Designing a nanobody against a Burkholderia PAAR repeat-containing protein

The target is a PAAR repeat-containing protein from the Burkholderia cepacia complex.

Target sequence: MKRPICVGDATTHGGVVKTASSTFDLDGRKVALLHDVVSCPEHGDNPIMECGEGYSEGGRKWVVHRCRTRCGSQVIASSTGMKIA

Starting nanobody, numbered sequentially along the chain: QVQLQQSGGGLVQAGGSLRLSCAASGRTLDDRLVGWFRQAPGKEREFVGGILWSVGATTYADSVRGRFTISRDDAKATVYLQMNSLKPEDTAVYYCATQSSERLSNTPKGNWIWGQGTQVTVSS

Computed backbone of the complex, before any changes:
């Protein structure tokens, strides 16, 4: 499984993940689900439009490393607790 | 086939602590949620918290958040429930359980494989 994305993780457009709707914490930060919101300096707040495989909560799948947002950015996982492939 | 063996329950005074253990055998836990449930007499089994084994992400019921901590030991294939600041309301049979992480669930009606249960009794 690719690394999960949490609130506070960066985007490739210089934004950050603003919301995380899951009930799961990883290293003290909530894991994001499909359609959680990122900020973007160029495009404003917009949703994450891709998700990982296998994990869903309430019908929404977990967002993982390099999932794309509506504005074309990608979310970049920065978790220090993820050590397993 | 996963098999779960529980240990660590008992009697404790209010305000005390206990650690429960849940050791898995038979299959790896790599793509599984390992959860803790509890059932008090005359009540339905309720979700306490869980850990997604491969990533280490955790979740907790509101009634135990801040008091209970779930951790794992990869080498022993064991999940722990550390229970601190125990209250008489925490008295129950505690069950560990596991299911595929494909569809995360916090209800006992899911497709769970259950441990045998261990009694925790918290006296005033």
């Amino acid at each position: 499984m690719k690394r999960p994305i949490c609130v506070g993780d960066a985007t490739t457009h210089g934004g950050v993940v603003k919301t995380a709707s899951s009930t799961f914490d990883l290293d003290g930060r909530k894991v994001a689900l499909l359609h959680d919101v990122v900020s973007c300096p160029e495009h404003g707040d917009n949703p994450i439009m891709e998700c990982g495989e296998g994990y869903s909560e309430g019908g929404r799948k977990w967002v993982v490393h390099r999932c794309r947002t509506r504005c074309g950015s990608q979310v970049i996982a920065s978790s220090t607790g993820m050590k397993i492939a | 086939q996963v098999q779960l063996q529980q240990s660590g329950g008992g009697l404790v005074q209010a305000g005390g602590s206990l650690r429960l253990s849940c050791a898995a055998s038979g299959r790896t836990l790599d793509d599984r949620l390992v959860g803790w449930f509890r059932q008090a007499p005359g009540k339905e089994r309720e979700f306490v918290g869980g850990i997604l084994w491969s990533v280490g992400a955790t979740t907790y019921a509101d009634s135990v958040r801040g008091r209970f901590t779930i951790s794992r030991d990869d080498a022993k294939a064991t999940v722990y429930l550390q229970m601190n600041s125990l209250k008489p309301e925490d008295t129950a049979v505690y069950y560990c359980a596991t299911q595929s992480s494909e569809r995360l669930s916090n209800t006992p009606k899911g497709n769970w494989i259950w441990g045998q249960g261990t009694q925790v009794t918290v006296s005033s």

All structures and binding outcomes here are computed predictions, with no measurement behind them.

Trial 1. The binder changes D to G at position 31 in CDR1 and L to Y at position 52 in CDR2. D31 only grazes target Y55, while L52 lies against target F24, Y55 and W62. Predicted binding is weaker, so the starting design remains the incumbent. G31 makes no lasting contact, Y52 keeps Y55 and W62 but loses F24, and binder S101 comes away from Y55. A rigid phenol may fit among three aromatic rings less well than leucine, though the glycine could also contribute.

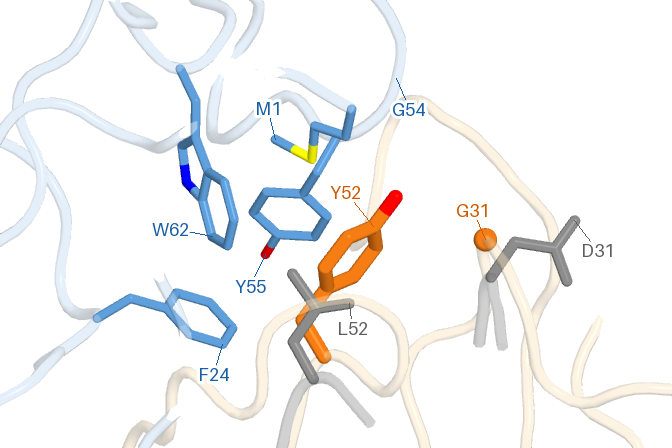
The L52Y and D31G edits near target F24, Y55 and W62, with old side chains gray, new ones orange and target residues blue. Dashes in these pictures mark polar contacts in a single prediction; a bond that most other predictions lack is treated as absent in the text.

Trial 2. The edits are A to S at position 57 in CDR2 and S to Y at position 101 in CDR3. A57 rests on target F24, and S101 on target Y55. The variant is far inferior by the score and is dropped. It has no reliable pose from which to read contacts. A hydroxyl beside F24 or a bulky ring beside Y55 could each be the trouble.

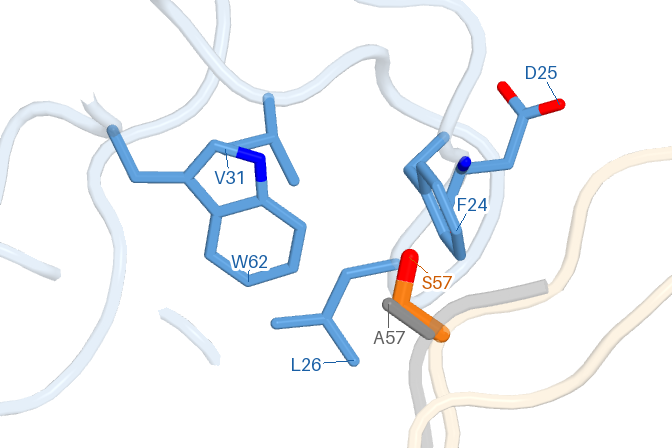
The A57S edit near target F24, D25 and L26, with the variant superimposed on the incumbent's pose.

Trial 3. CDR2 takes two edits, S to Y at position 54 and A to N at position 57. S54 just brushes target Y55, and A57 contacts target F24. Predicted binding falls far below the incumbent's, and the binder cannot be placed with confidence. Both edits add bulk, and asparagine brings a polar amide to a nonpolar contact, but their effects cannot be separated.

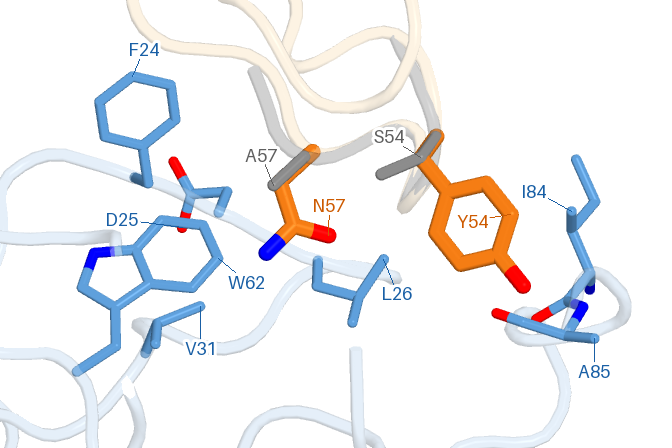
The A57N and S54Y edits overlaid on the incumbent's pose, with target F24, L26, W62 and I84 among the residues drawn.

Trial 4. Next come L to W at position 52 and A to R at position 57. Both original residues touch target F24, and L52 also reaches Y55 and W62. By the score this pair is greatly inferior, and it is discarded. No trustworthy complex emerges. Two much larger side chains, one of them charged, plausibly crowd the aromatic patch.

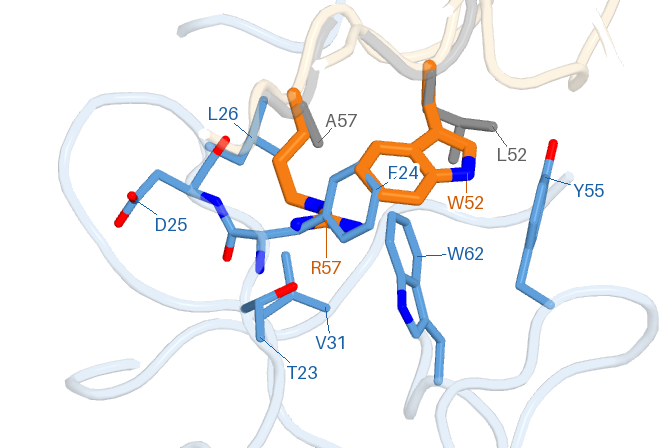
The L52W and A57R edits near target F24, Y55 and W62, shown in the incumbent's pose.

Trial 5. Two leucines are replaced: L to P at position 52 and L to I at position 104 in CDR3. Both touch target F24 and W62; L52 adds Y55, and L104 forms a main-chain hydrogen bond with target S56. Predicted binding is much weaker, leaving the incumbent in place. The pose is uncertain. Proline may distort CDR2, and isoleucine, which branches closer to the backbone, may not reproduce leucine's fit.

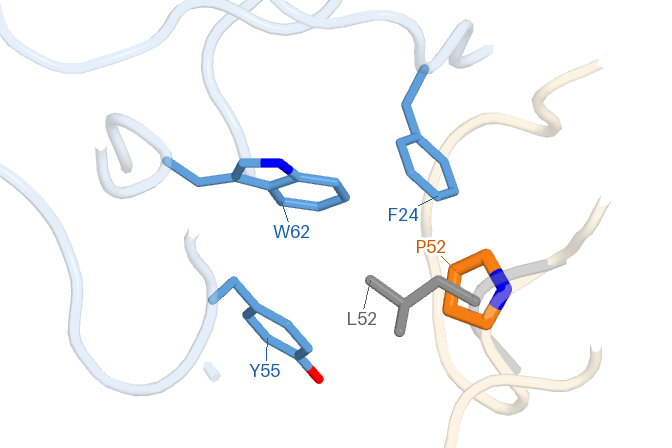
The L52P edit beside target F24, Y55 and W62, with the variant laid over the incumbent's pose.

Trial 6. This trial combines T to A at position 58 in CDR2 with S to L at position 101. The backbone of T58 hydrogen-bonds to that of target D25, and S101 sits against target Y55. The result is far inferior by the score and is not kept. There is no dependable binding mode. Alanine can make the same backbone bond, but it favors an extended strand less than threonine does. Alternatively, leucine may be too big for position 101, as tyrosine may have been.

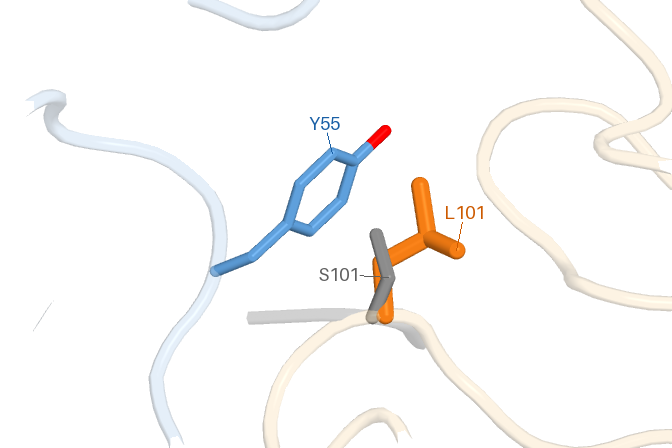
The S101L edit beside target Y55.

Trial 7. The edits are L to Y at position 33 in CDR1 and G to A at position 50 in CDR2. L33 leans on target F24, which G50 scarcely reaches. Predicted binding weakens sharply, and the incumbent stands. The variant finds no convincing pose. Both edits add volume near the same target ring, so crowding is possible, but either could be responsible.

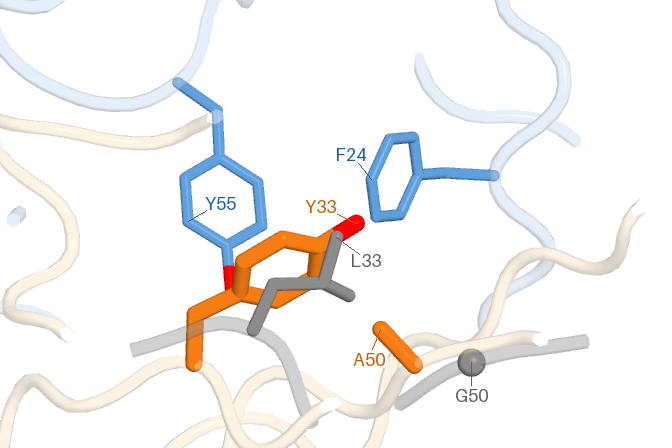
The L33Y and G50A edits near target F24 and Y55.

Trial 8. In CDR3, S goes to A at position 101 and R to E at position 103. S101 contacts target Y55, while R103 only skims target G54 and S56. This design is superior by the score and becomes the incumbent. A101 keeps the Y55 contact. E103 lies against S56 and hydrogen-bonds to it and to the backbone of target G58. Binder E102 gains a main-chain bond with S56, and binder V55 now touches target Y55. A carboxylate probably suits this loop's hydrogen-bond donors better than arginine does, although the small nonpolar alanine may share the credit.

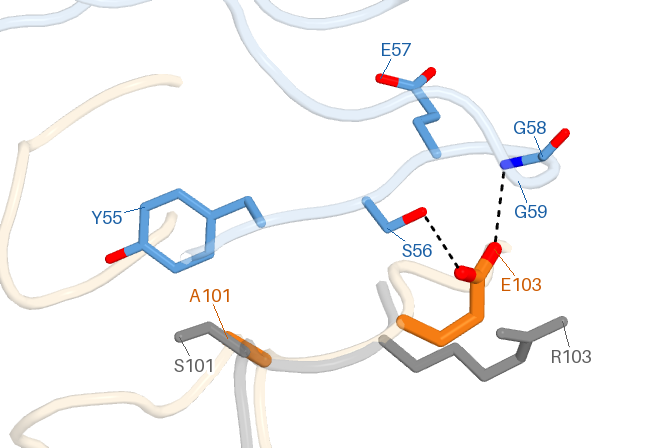
The R103E and S101A edits along the target segment from Y55 to G59.

Trial 9. The single edit is E to G at position 102, where the glutamate bonds to target S56 backbone to backbone. Predicted binding is stronger, and G102 is carried forward. The S56 bond survives, and binder E103 gains a hydrogen bond to the backbone of target G59. The side chain at 102 appears dispensable, and glycine's freedom may let CDR3 settle closer along the target loop.

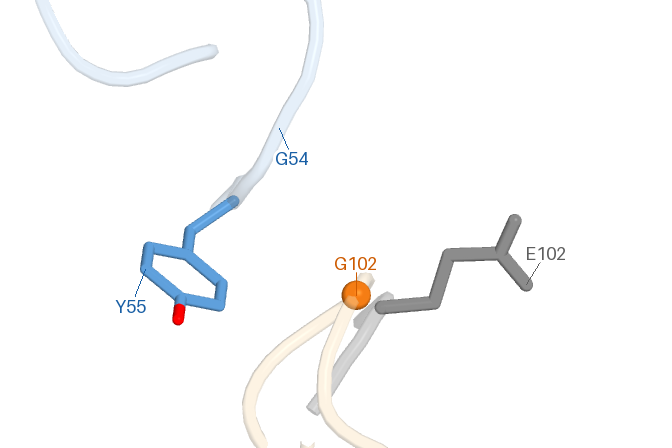
The E102G edit near target G54 and Y55.

Trial 10. The binder changes L to P at position 33 and L to P at position 52. L33 touches target F24, and L52 touches F24, Y55 and W62. By the score the variant is far inferior to the incumbent, so both leucines stay. Its placement is unreliable. The prolines shorten two hydrophobic side chains and remove two backbone NH groups, which could disturb both the packing and the loops themselves.

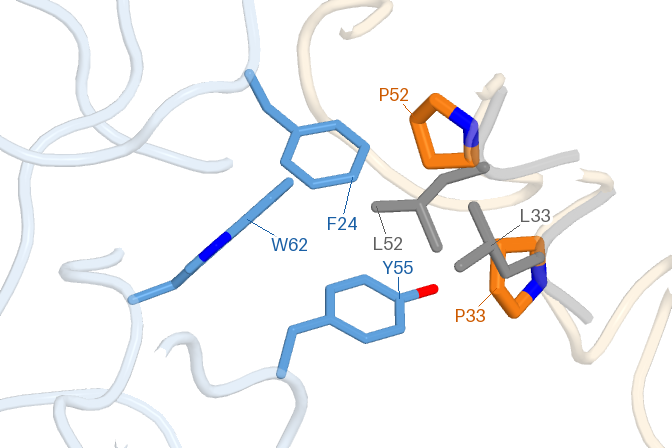
The L52P and L33P edits near target F24, Y55 and W62, superimposed on the incumbent's pose.

Trial 11. The edits are G to Y at position 102 and L to F at position 104. Both original residues make main-chain bonds with target S56, and L104 also contacts target F24, Y55 and W62. Predicted binding is far weaker, and neither edit is retained. Y102 still has a backbone bond to S56, but F104 keeps only F24. Binder E103 loses its bonds to S56 and G58 and its contact with target E57. One or both rings seem to push CDR3 out of register with the target loop.

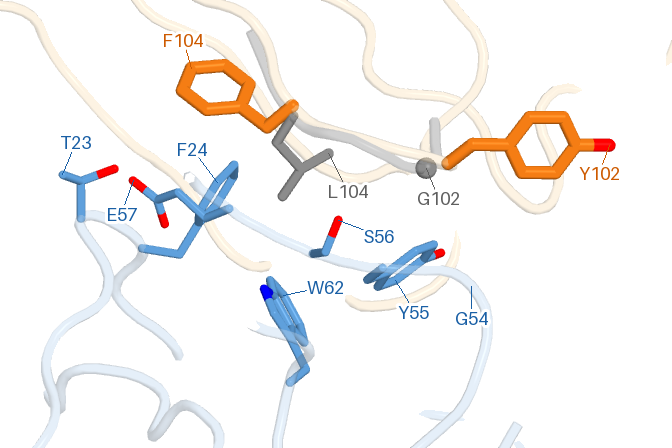
The L104F and G102Y edits with target F24, Y55, S56, E57 and W62.

Trial 12. CDR3 changes S to R at position 100 and N to F at position 106. Neither original residue has a persistent contact with the target. The pair is superior by the score, giving a new incumbent. R100 still makes no stable contact, whereas F106 meets target F24. Binder V55 trades target Y55 for W62 and M82, L104 gains target E57, and L52 lets go of F24. Added nonpolar cover for F24 is the likeliest explanation, but an indirect effect of the arginine cannot be excluded.

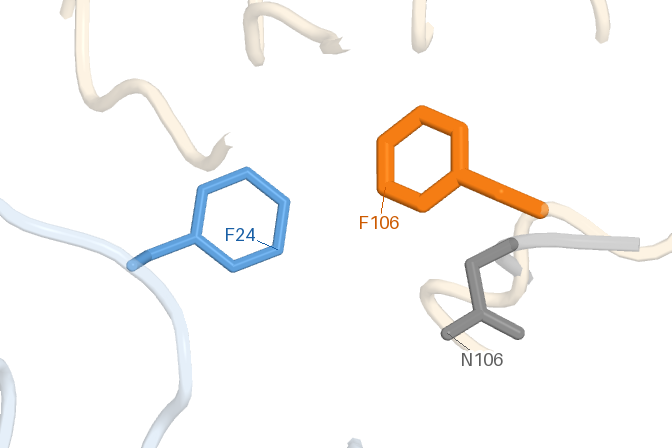
The N106F edit beside target F24.

Trial 13. Here the only edit is A to R at position 57, where alanine now touches target F24 and L26. Predicted binding drops steeply, so A57 stays. No credible pose is found. This time the loss belongs to position 57 alone. Together with the serine and asparagine variants, it suggests a tight, nonpolar site that accepts neither added polarity nor bulk.

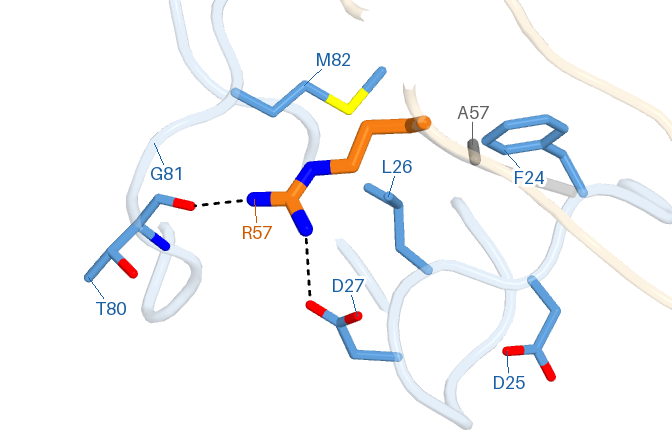
The A57R edit near target F24, D25, L26 and M82.

Trial 14. The edit is L to Y at position 33 on its own, replacing a leucine that contacts target F24. The score is essentially unchanged, and the incumbent keeps its place. Y33 holds the F24 contact. Binder F106 takes over target E57 from L104, while binder V55 loses M82 and A57 loses L26. Tyrosine is thus tolerated here, which casts suspicion on G50A in trial 7, although the surrounding design has since changed.

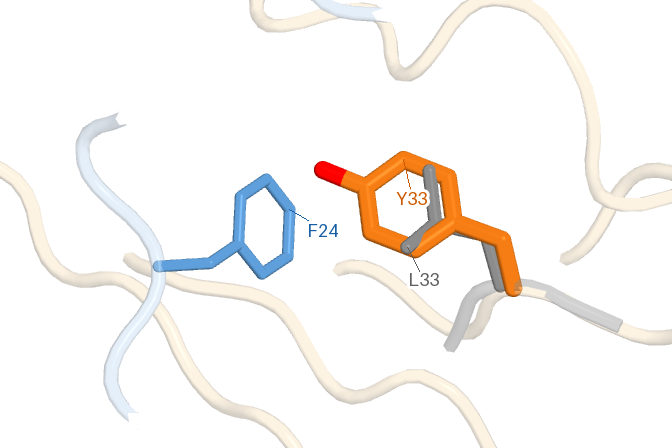
The L33Y edit beside target F24.

Trial 15. This trial changes F to M at position 106, where the ring lies against target F24. Predicted binding is about level with the incumbent's, and F106 is kept. M106 touches F24 and also target E57, which binder L104 releases. Binder L52 regains F24, and binder V55 regains target Y55. The position seems to call for a sizeable hydrophobic group, which need not be aromatic.

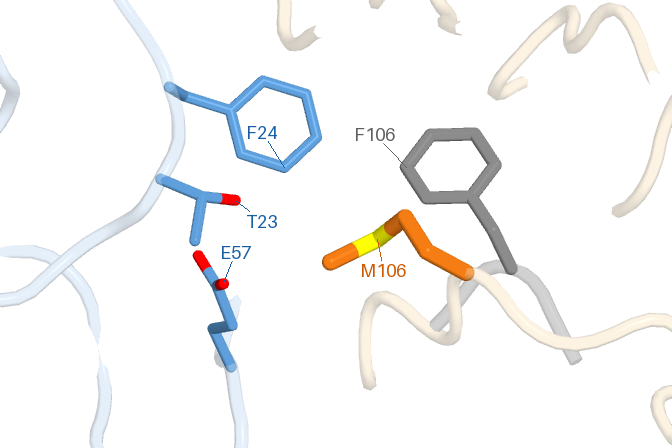
The F106M edit near target T23, F24 and E57.

Trial 16. The edit is L to K at position 104. The leucine contacts target F24, Y55, E57 and W62 and pairs its backbone with that of S56. The variant is far inferior by the score and is set aside. K104 retains only the backbone bond. Binder L33 moves from F24 to Y55, L52 picks up target M1, and the hydrogen bonds from binder S54 to Y55 and from E103 to S56 disappear. A charged amine is probably a poor partner for this aromatic cluster. The isoleucine and phenylalanine variants hint that shape matters too, though each carried a second edit.

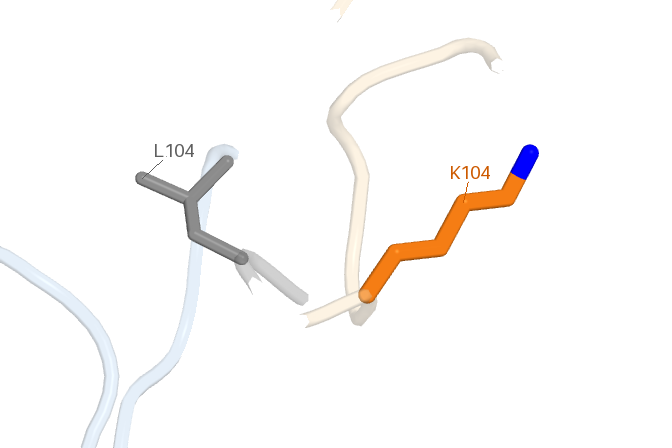
The L104K edit, with the incumbent laid onto the variant's pose and no target residue near enough to draw.

The best design overall comes from trial 12. It carries S100R, S101A, E102G, R103E and N106F, all in CDR3. Its predicted binding is far stronger than that of the starting design, and its interface is modelled with confidence.

Final sequence: QVQLQQSGGGLVQAGGSLRLSCAASGRTLDDRLVGWFRQAPGKEREFVGGILWSVGATTYADSVRGRFTISRDDAKATVYLQMNSLKPEDTAVYYCATQRAGELSFTPKGNWIWGQGTQVTVSS

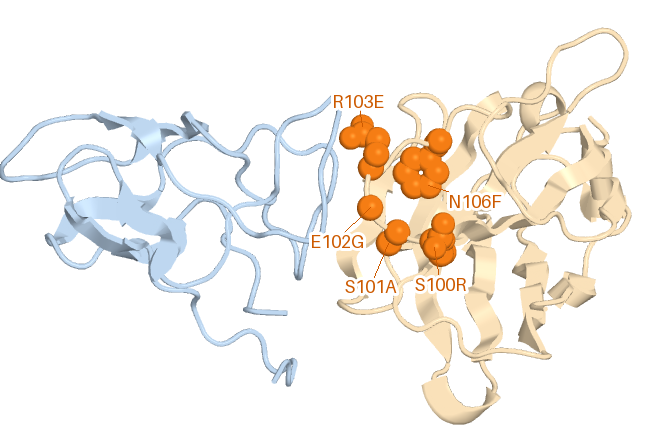
The whole final complex, with the target pale blue, the binder pale orange and side chains that differ from the start as orange spheres.

The predictions favor a binder that covers target F24, Y55 and W62 with well-fitting nonpolar side chains. Binder L104 touches all three and is best left as leucine. L52 covers Y55 and W62, and every variant replacing it scores lower, though always with another edit. Alanine suits position 57, against F24 and L26, and position 101, against Y55. There is more latitude at 33 (leucine or tyrosine) and 106 (phenylalanine or methionine), both on F24. Binder V55 extends the patch to target M82 and I84.

Around that core, the favored design hydrogen-bonds to two target segments. In CDR3, glycine at 102 and the backbone of L104 pair with S56, while glutamate at 103 bonds to S56, G58 and G59. In CDR2, T58 pairs with target D25 and T59 bonds to T23, with S54 adding a bond to Y55. The predictions argue most clearly against arginine at 57 and lysine at 104. On the less certain evidence of paired edits, they also discourage proline at 33 or 52, polar residues at 57, alanine at 58, and added bulk at 50, 52, 54, 101, 102 or 104.